Biochemist: The target is an HTH cro/C1-type domain-containing protein from Parapedobacter, possibly just one domain: MAKITRLSLFIINRAKFRRLVKGWSAERVSLEMKLSRGYVAMMERGYLSTQYNTHEYPNLAKALDWTVADLLPPADWDLGDGTKVEKKVLSLANPEDMRLVLEGMIEDGYFDEPKSLLETVKHLYIDREGKEMERQVLERVLEELVKEDKLQKKEGYLKK

The starting design is a 63-residue minibinder: MDDDQIREILSLLAVVPEFQDSPEYRRAKRRVRRMVDSGESYDRALRYAIRVAKAAEREARRR

Backbone model:
């Protein structure tokens, strides 16, 4: 796994979080930035030390329908001493990360209308072959949110 | 603080294009360099640069 600064990792995960909440592919964000189709996907690969250059932050934020301030860490975020850390990119195979994204989708209004499991799978780009673990994690976390009364299950999932 | 860390911090001050042409930007750059020279921590200098970048963006959007 590659190593990068805590700031760079925060920006990568912040951008990935936002695009997933909005249902945007890495390719779409790359194209909105007017860069190659693979640009964002390369930033999100944990085995590559690629990171967003700071001069791209305005372009990235604009592509995400966010301000630069929305991308930047809050005042209390642990930025460390500048040593590089493992590039642990947000992963929908991780239940904690899936929950974070789903809570963001609730807050963004995605579940204001009922959504089927298939619609949600497609929104997150985990309908493709090889994403079986991510789909299982999605189902598990959706059921947890229903048990916590943050969603209700009808013919789909709807914000409670 | 090494040269890559200093460049990262200084780059954040320039993230708002309108700010780069201002006296406030030049003052912020000098402040960062003084923090480095006085032995301020990476964390403290980086937080300062982030705070400045956010403030510069707010100002640019008001105009």
């Amino acid at each position: 796994m590659a190593k990068i600064t805590r700031l760079s990792l925060f920006i990568i995960n912040r951008a990935k979080f936002r695009r997933l909440v909005k249902g945007w592919s890495a390719e779409r964000v790359s194209l909105e930035m007017k860069l190659s189709r693979g640009y964002v996907a390369m930033m999100e690969r944990g085995y590559l030390s690629t990171q967003y250059n700071t001069h791209e932050y305005p372009n990235l934020a604009k592509a995400l329908d966010w301000t630069v301030a929305d991308l930047l860490p809050p005042a209390d975020w642990d930025l460390g001493d500048g040593t590089k850390v493992e590039k642990k990119v947000l992963s929908l195979a991780n239940p904690e990360d899936m929950r974070l994204v789903l809570e963001g989708m609730i807050e963004d209004g995605y579940f204001d209308e009922p959504k089927s499991l298939l619609e949600t799978v497609k929104h997150l780009y985990i309908d493709r072959e090889g994403k079986e673990m991510e789909r299982q994690v999605l189902e598990r976390v959706l059921e947890e949110l229903v048990k916590e009364d943050k969603l209700q299950k009808k013919e789909g999932y709807l914000k409670k | 603080m090494d040269d890559d860390q200093i460049r990262e911090i200084l780059s954040l001050l320039a993230v708002v294009p309108e700010f780069q042409d201002s006296p406030e930007y030049r003052r912020a750059k000098r402040r960062v360099r003084r923090m480095v020279d006085s032995g301020e921590s990476y964390d403290r200098a980086l937080r300062y640069a982030i705070r400045v970048a956010k403030a510069a963006e707010r100002e640019a959007r008001r105009r």

Where do they meet?

Structural biologist: The binder's first helix lies against the target's Leu7, Thr54, Tyr57 and Pro58. Its third helix follows the target from Thr67 to Gly82, a stretch that is mostly loop. All structures and binding effects here are computed, and none has been checked by experiment.

Biochemist: What comes of threonine in place of the binder's Ser11, with valine in place of Ile50?

Structural biologist: Predicted binding is much weaker. Thr11 adds contact with target His55, but the shorter Val50 only grazes target Leu72 and Pro73, where isoleucine fits snugly. Binder Arg47 also loses its backbone hydrogen bonds to the target. Either edit could be responsible.

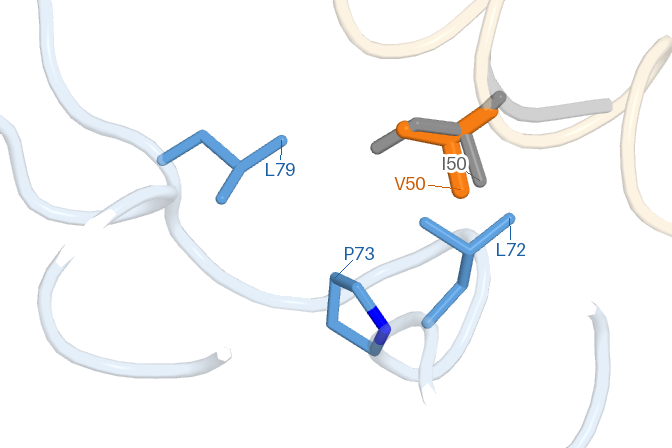
Valine in place of binder Ile50 near target Leu72, Pro73 and Leu79, with the old side chain gray, the new one orange and target residues blue. Here and below, any dashes link polar atoms that lie close in one sampled model; the description keeps to bonds found in a majority of the models.

Biochemist: And serine in place of both Arg47 and Glu57, on the binder's third helix?

Structural biologist: The predicted effect is positive, and this becomes the running best. Ser47 keeps the hydrogen bond to target Ala75's backbone, though not Trp77's. Ser57 retains those to target Val68 and Ala69, while binder Lys54 gains bonds to target Ala69 and Leu72. Smaller side chains may let the helix settle against the target's backbone.

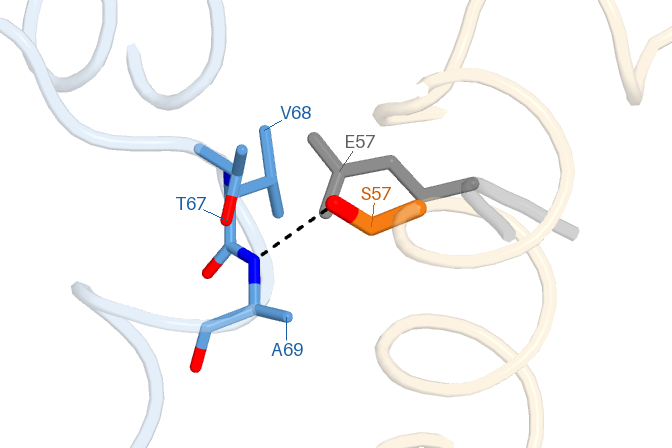
Serine in place of binder Glu57, beside target Thr67, Val68 and Ala69.

Biochemist: What about phenylalanine in place of binder Glu8 and tyrosine in place of Ser11?

Structural biologist: That is a far poorer predicted binder. In the running best, Glu8 brushes target Thr5 and Leu7, and Ser11 hydrogen-bonds to target Thr54. The variant has no reliable modelled placement, so crowding by the rings is only a guess.

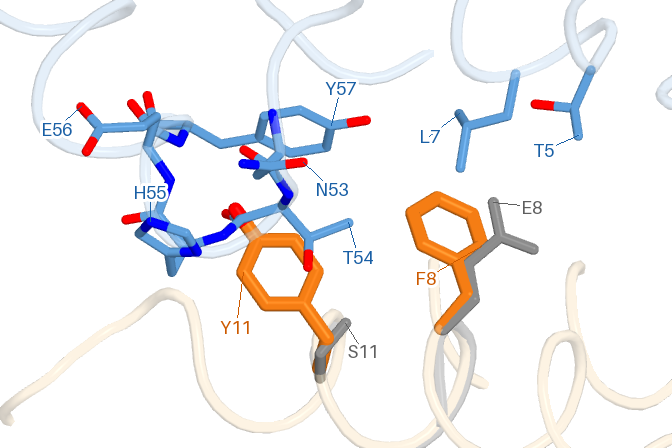
Phenylalanine in place of binder Glu8 and tyrosine in place of Ser11, overlaid on the earlier pose near target Thr5, Leu7 and Thr54.

Biochemist: Suppose the binder has leucine in place of Ser11 and tryptophan in place of Tyr42?

Structural biologist: The pair is predicted to be deleterious. Leucine touches target Thr54 but cannot hydrogen-bond to it. Tryptophan keeps tyrosine's contacts with target Asp81 and Gly82 and adds Leu79, so more contact is evidently no guarantee.

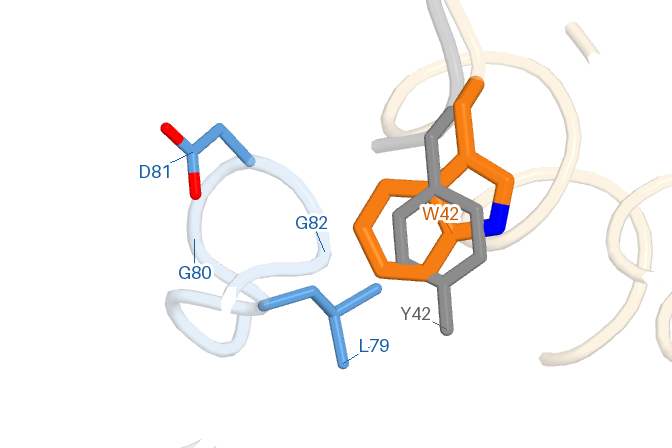
Tryptophan in place of binder Tyr42, beside target Leu79 through Gly82.

Biochemist: How about glycine in place of binder Ala14 and glutamine in place of Asp43?

Structural biologist: Predicted binding is stronger, and both edits enter the running best. Position 14 has no lasting target contact either way. Asp43 only skims target Gly80, whereas Gln43 lightly reaches Trp77 through Gly80. Removing a negative charge near target Asp78 may help, though neither edit is tested alone.

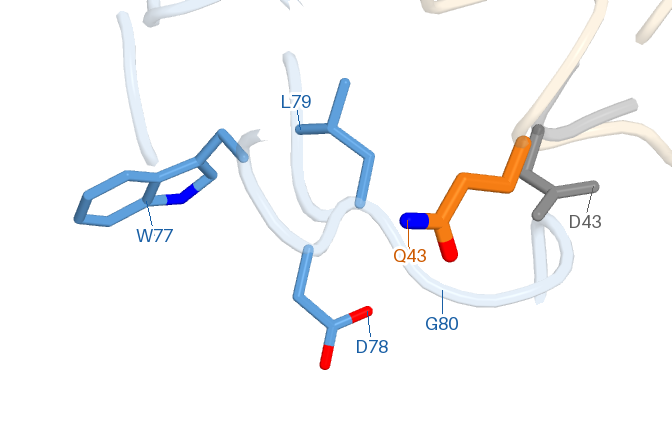
Glutamine in place of binder Asp43, near target Trp77, Asp78, Leu79 and Gly80.

Biochemist: What happens with tyrosine in place of binder Gln5 and methionine in place of Tyr42?

Structural biologist: The predicted effect is negative. Position 5 trades a backbone hydrogen bond with target Asp81 for one with Gly82. Met42 hardly reaches Asp81, suggesting that a flexible chain substitutes poorly for a flat ring against this loop.

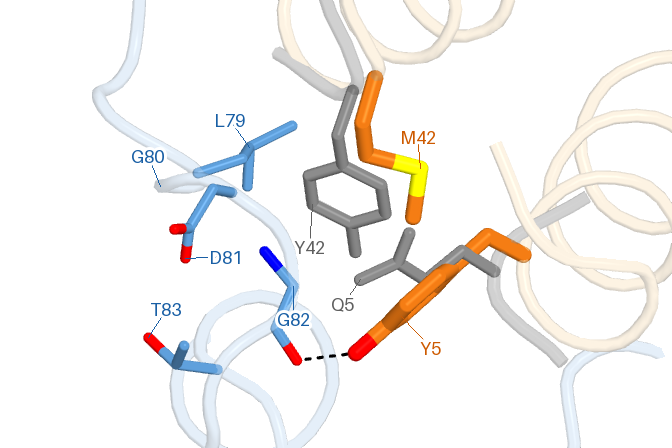
Tyrosine in place of binder Gln5 and methionine in place of Tyr42, near target Leu79 through Thr83.

Biochemist: And isoleucine in place of binder Leu12, with asparagine in place of Tyr42?

Structural biologist: This is expected to be a weaker binder. Ile12 keeps leucine's contacts with target Tyr57 and Leu72 and adds Leu7. Asn42, however, leaves target Asp81 and Gly82, making the missing ring the likelier cause.

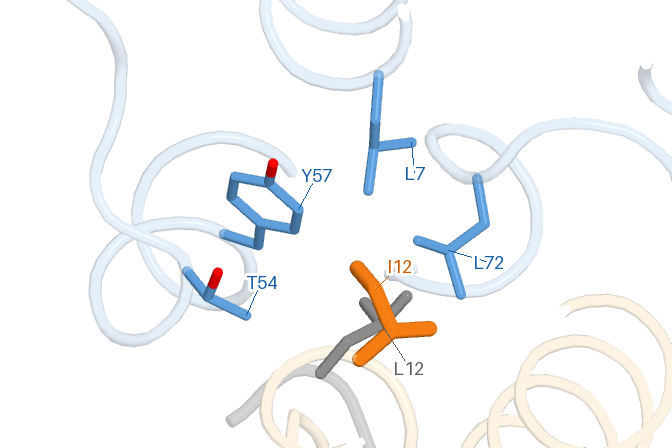
Isoleucine in place of binder Leu12, among target Leu7, Thr54, Tyr57 and Leu72.

Biochemist: What does the binder make of isoleucine in place of Glu8 and phenylalanine in place of Leu12?

Structural biologist: Predicted binding is weaker. Phe12 extends leucine's contacts to target Leu7 and Thr54. But Glu8, which in the running best hydrogen-bonds to target Thr5 and rests on Leu7, gives way to a residue that holds neither.

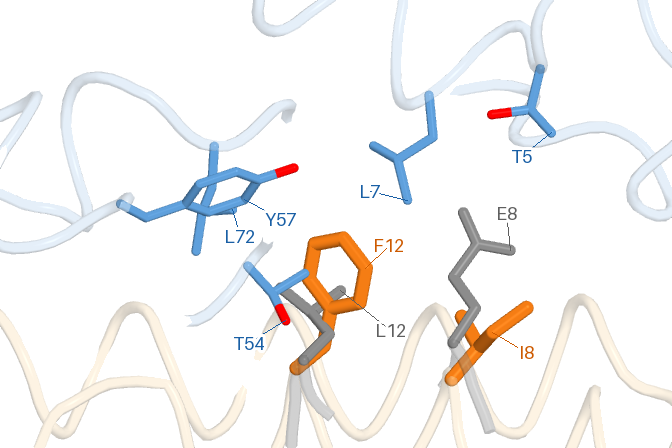
Phenylalanine in place of binder Leu12 and isoleucine in place of Glu8, near target Thr5, Leu7, Thr54, Tyr57 and Leu72.

Biochemist: How does phenylalanine in place of binder Tyr42 fare with aspartate in place of Ser57?

Structural biologist: The combination is predicted to be neutral, so the running best stands. Phenylalanine still lies on target Asp81 and Gly82, suggesting the hydroxyl is dispensable here. Asp57 keeps the hydrogen bond to target Ala69 but drops the one to Val68.

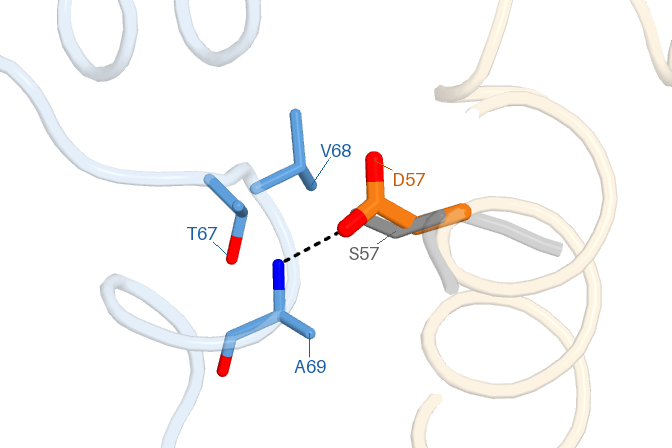
Aspartate in place of binder Ser57, beside target Thr67, Val68 and Ala69.

Biochemist: What about isoleucine in place of binder Leu12, now with alanine in place of Arg61?

Structural biologist: It is a better predicted binder and becomes the running best. Ile12 keeps target Tyr57 and exchanges Leu72 for Leu7 and Thr54, against which binder Ser11 and Val15 now also nestle. Position 61 has only a glancing contact with target Thr67 either way. The branched side chain may seat the first helix better, but the credit cannot be divided.

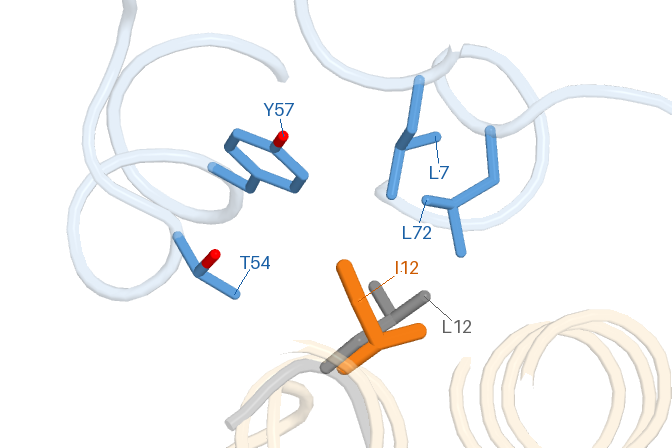
Isoleucine in place of binder Leu12, with target Leu7, Thr54, Tyr57 and Leu72.

Biochemist: Take aspartate in place of binder Glu8 and isoleucine in place of Ala53.

Structural biologist: The predicted effect is negative. The shorter Asp8 loses glutamate's light touch on target Thr5 and Leu7, and Ile53, like alanine, scarcely meets target Leu72. Binder Ile12 comes off target Thr54 and Tyr57, perhaps because the helices shift.

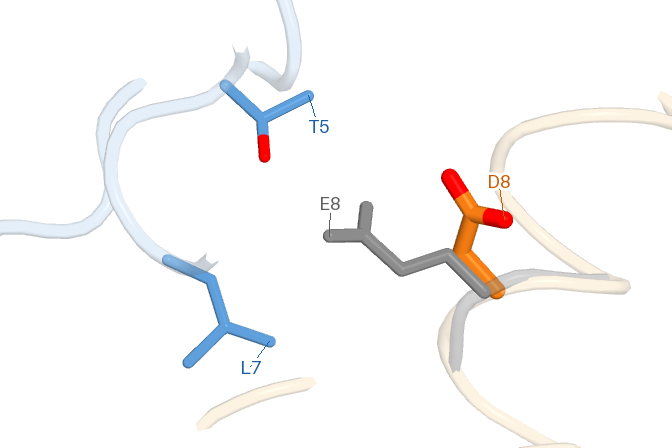
Aspartate in place of binder Glu8, near target Thr5 and Leu7.

Biochemist: And glycine in place of binder Tyr42, with valine in place of Ala53?

Structural biologist: This is expected to be a much weaker binder. Glycine has no side chain to cover target Leu79, Asp81 and Gly82, and it can destabilize a helix. Val53 makes firmer contact with target Leu72, but binder Ile12 again leaves target Thr54 and Tyr57.

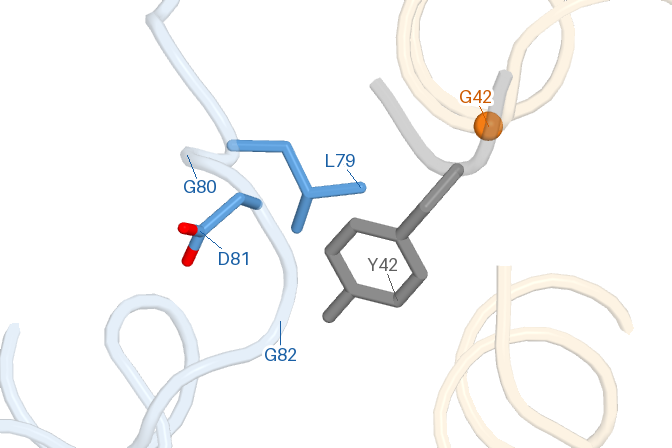
Glycine in place of binder Tyr42, beside target Leu79 through Gly82.

Biochemist: What if phenylalanine in place of binder Tyr42 accompanies isoleucine in place of Ala53?

Structural biologist: That is predicted to be deleterious. Phe42 holds target Asp81 and Gly82 but loses Leu79, and Ile53 still only brushes target Leu72. Since phenylalanine is tolerated in an earlier pairing, suspicion falls on the bulk at 53.

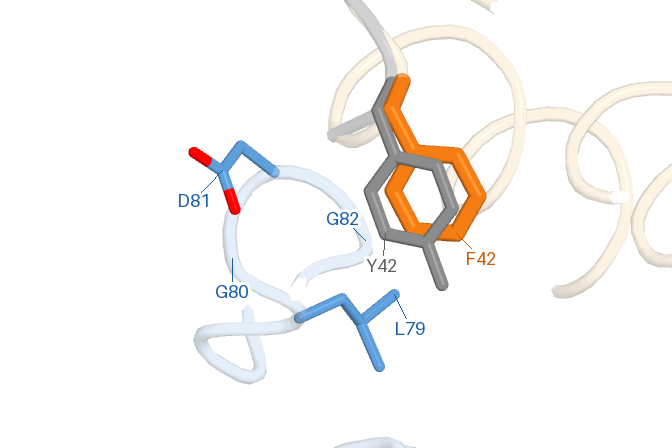
Phenylalanine in place of binder Tyr42, beside target Leu79 through Gly82.

Biochemist: How about alanine in place of binder Val15 and serine in place of Ala53?

Structural biologist: Predicted binding is essentially unchanged, and neither edit is kept. Ala15 loosens valine's contact with target Thr54 and Tyr57, while Ser53 stays at the edge of target Leu72. The contacts don't explain why that loosening costs so little.

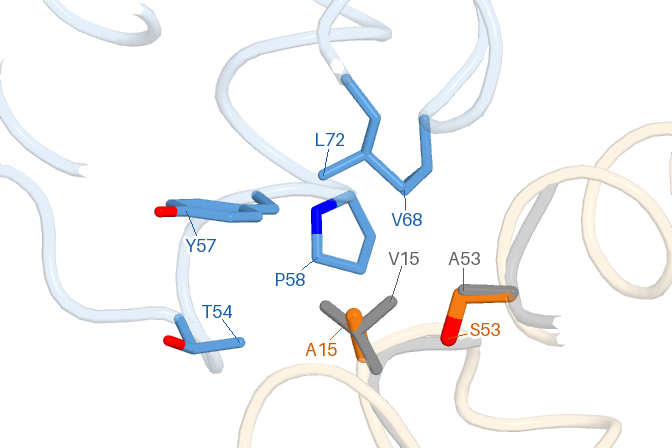
Alanine in place of binder Val15 and serine in place of Ala53, near target Thr54, Tyr57, Pro58, Val68 and Leu72.

Biochemist: What follows from lysine in place of binder Ile12 and asparagine in place of Tyr42?

Structural biologist: The predicted effect is strongly negative, and no dependable binding arrangement emerges. Plausibly, a charge suits the patch around target Leu7 and Tyr57 poorly, while the ring against target Leu79, Asp81 and Gly82 disappears too.

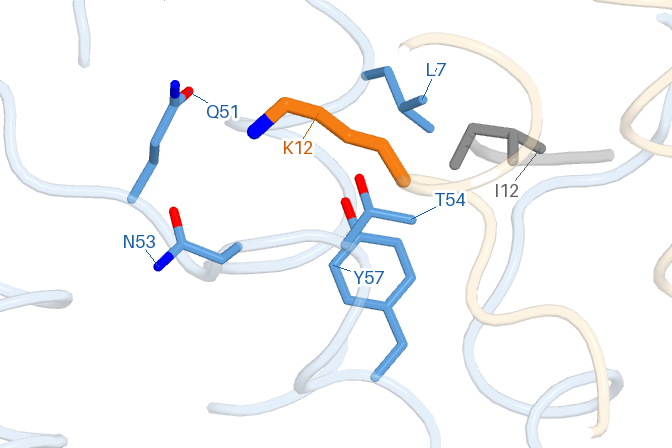
Lysine in place of binder Ile12, overlaid on the earlier pose near target Leu7, Thr54 and Tyr57.

Biochemist: And serine in place of binder Gln5, with asparagine in place of Ser11?

Structural biologist: Those are predicted to be neutral, leaving the running best as it is. Position 5 remains peripheral, near target Gly82. Asn11 stays against target Thr54 without serine's hydrogen bond, so that bond appears not to be essential.

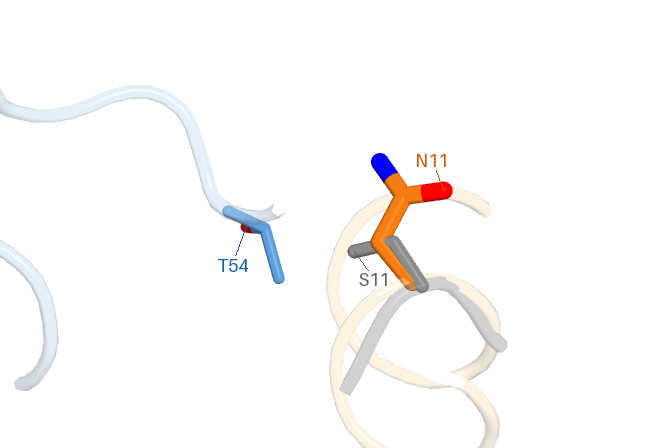
Asparagine in place of binder Ser11, beside target Thr54.

Biochemist: What of tryptophan in place of binder Tyr42 and tyrosine in place of Lys54?

Structural biologist: The result is a poorer predicted binder. Trp42 touches the same target residues as tyrosine. Tyr54 keeps contact with target Ala69 but forfeits lysine's hydrogen bonds to the backbone of Ala69, Leu72 and Pro73. An amino group suits exposed carbonyls, so that loss probably matters.

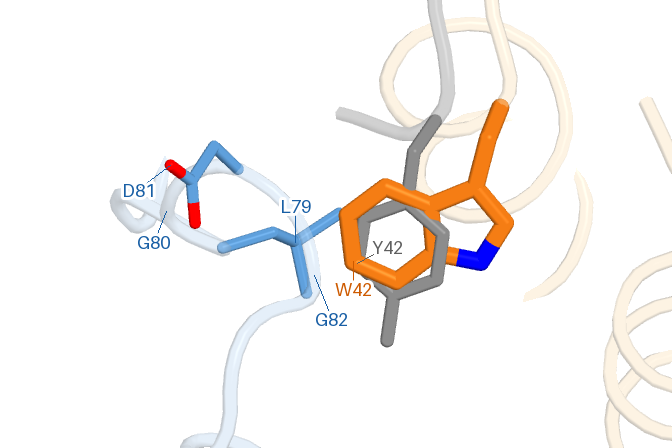
Tryptophan in place of binder Tyr42, with target Leu79 through Gly82.

Biochemist: And threonine in place of binder Val16, with methionine in place of Ala53?

Structural biologist: Predicted binding is weaker. The more polar Thr16, in a binder loop, loosens valine's hold on target Val68. Met53 gains nothing at target Leu72, and binder Ile12 slips from target Thr54 and Tyr57.

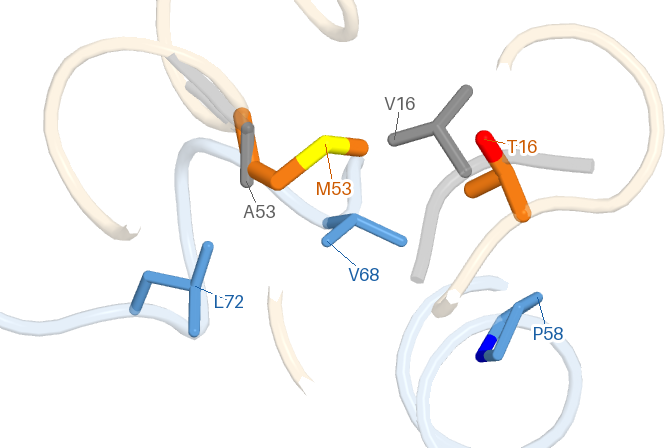
Threonine in place of binder Val16 and methionine in place of Ala53, near target Pro58, Val68 and Leu72.

Biochemist: Which design is best overall?

Structural biologist: The one carrying Ile12, Gly14, Gln43, Ser47, Ser57 and Ala61. Its predicted binding is far stronger than the starting design's, and its interface is modelled with confidence. Its sequence is: MDDDQIREILSILGVVPEFQDSPEYRRAKRRVRRMVDSGESYQRALSYAIRVAKAASREAARR

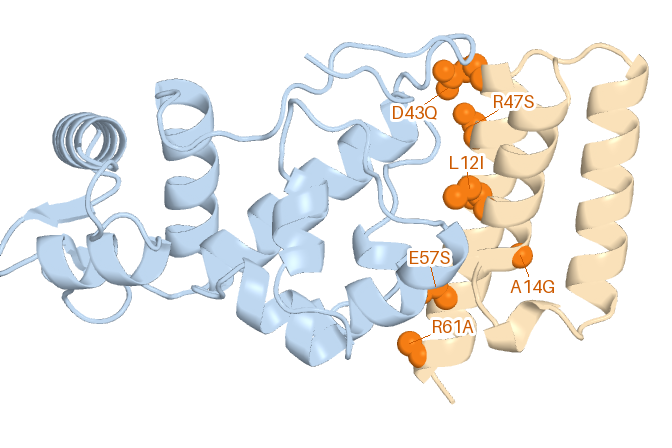
The whole final complex, with the target pale blue, the binder pale orange and side chains that differ from the start as orange spheres.

Biochemist: So what does this target want from a binder?

Structural biologist: The predictions favor nonpolar packing at binder Ile12, against target Leu7, Thr54 and Tyr57, with Val16 on target Val68 and serine or asparagine at binder position 11. On the third helix they favor tyrosine at 42, or possibly phenylalanine, against target Asp81 and Gly82, with Leu46 and Ile50 covering target Leu79. Binder Gln43, Ser47, Lys54 and Ser57 supply hydrogen bonds to the target's backbone between Val68 and Gly80.

They disfavor removing or enlarging the ring at binder position 42, replacing Glu8 or Lys54, shortening Ile50, a charge at 12, large hydrophobic residues at 11, and anything bigger than alanine or serine at 53. Every trial pairs two edits, so each preference remains an inference.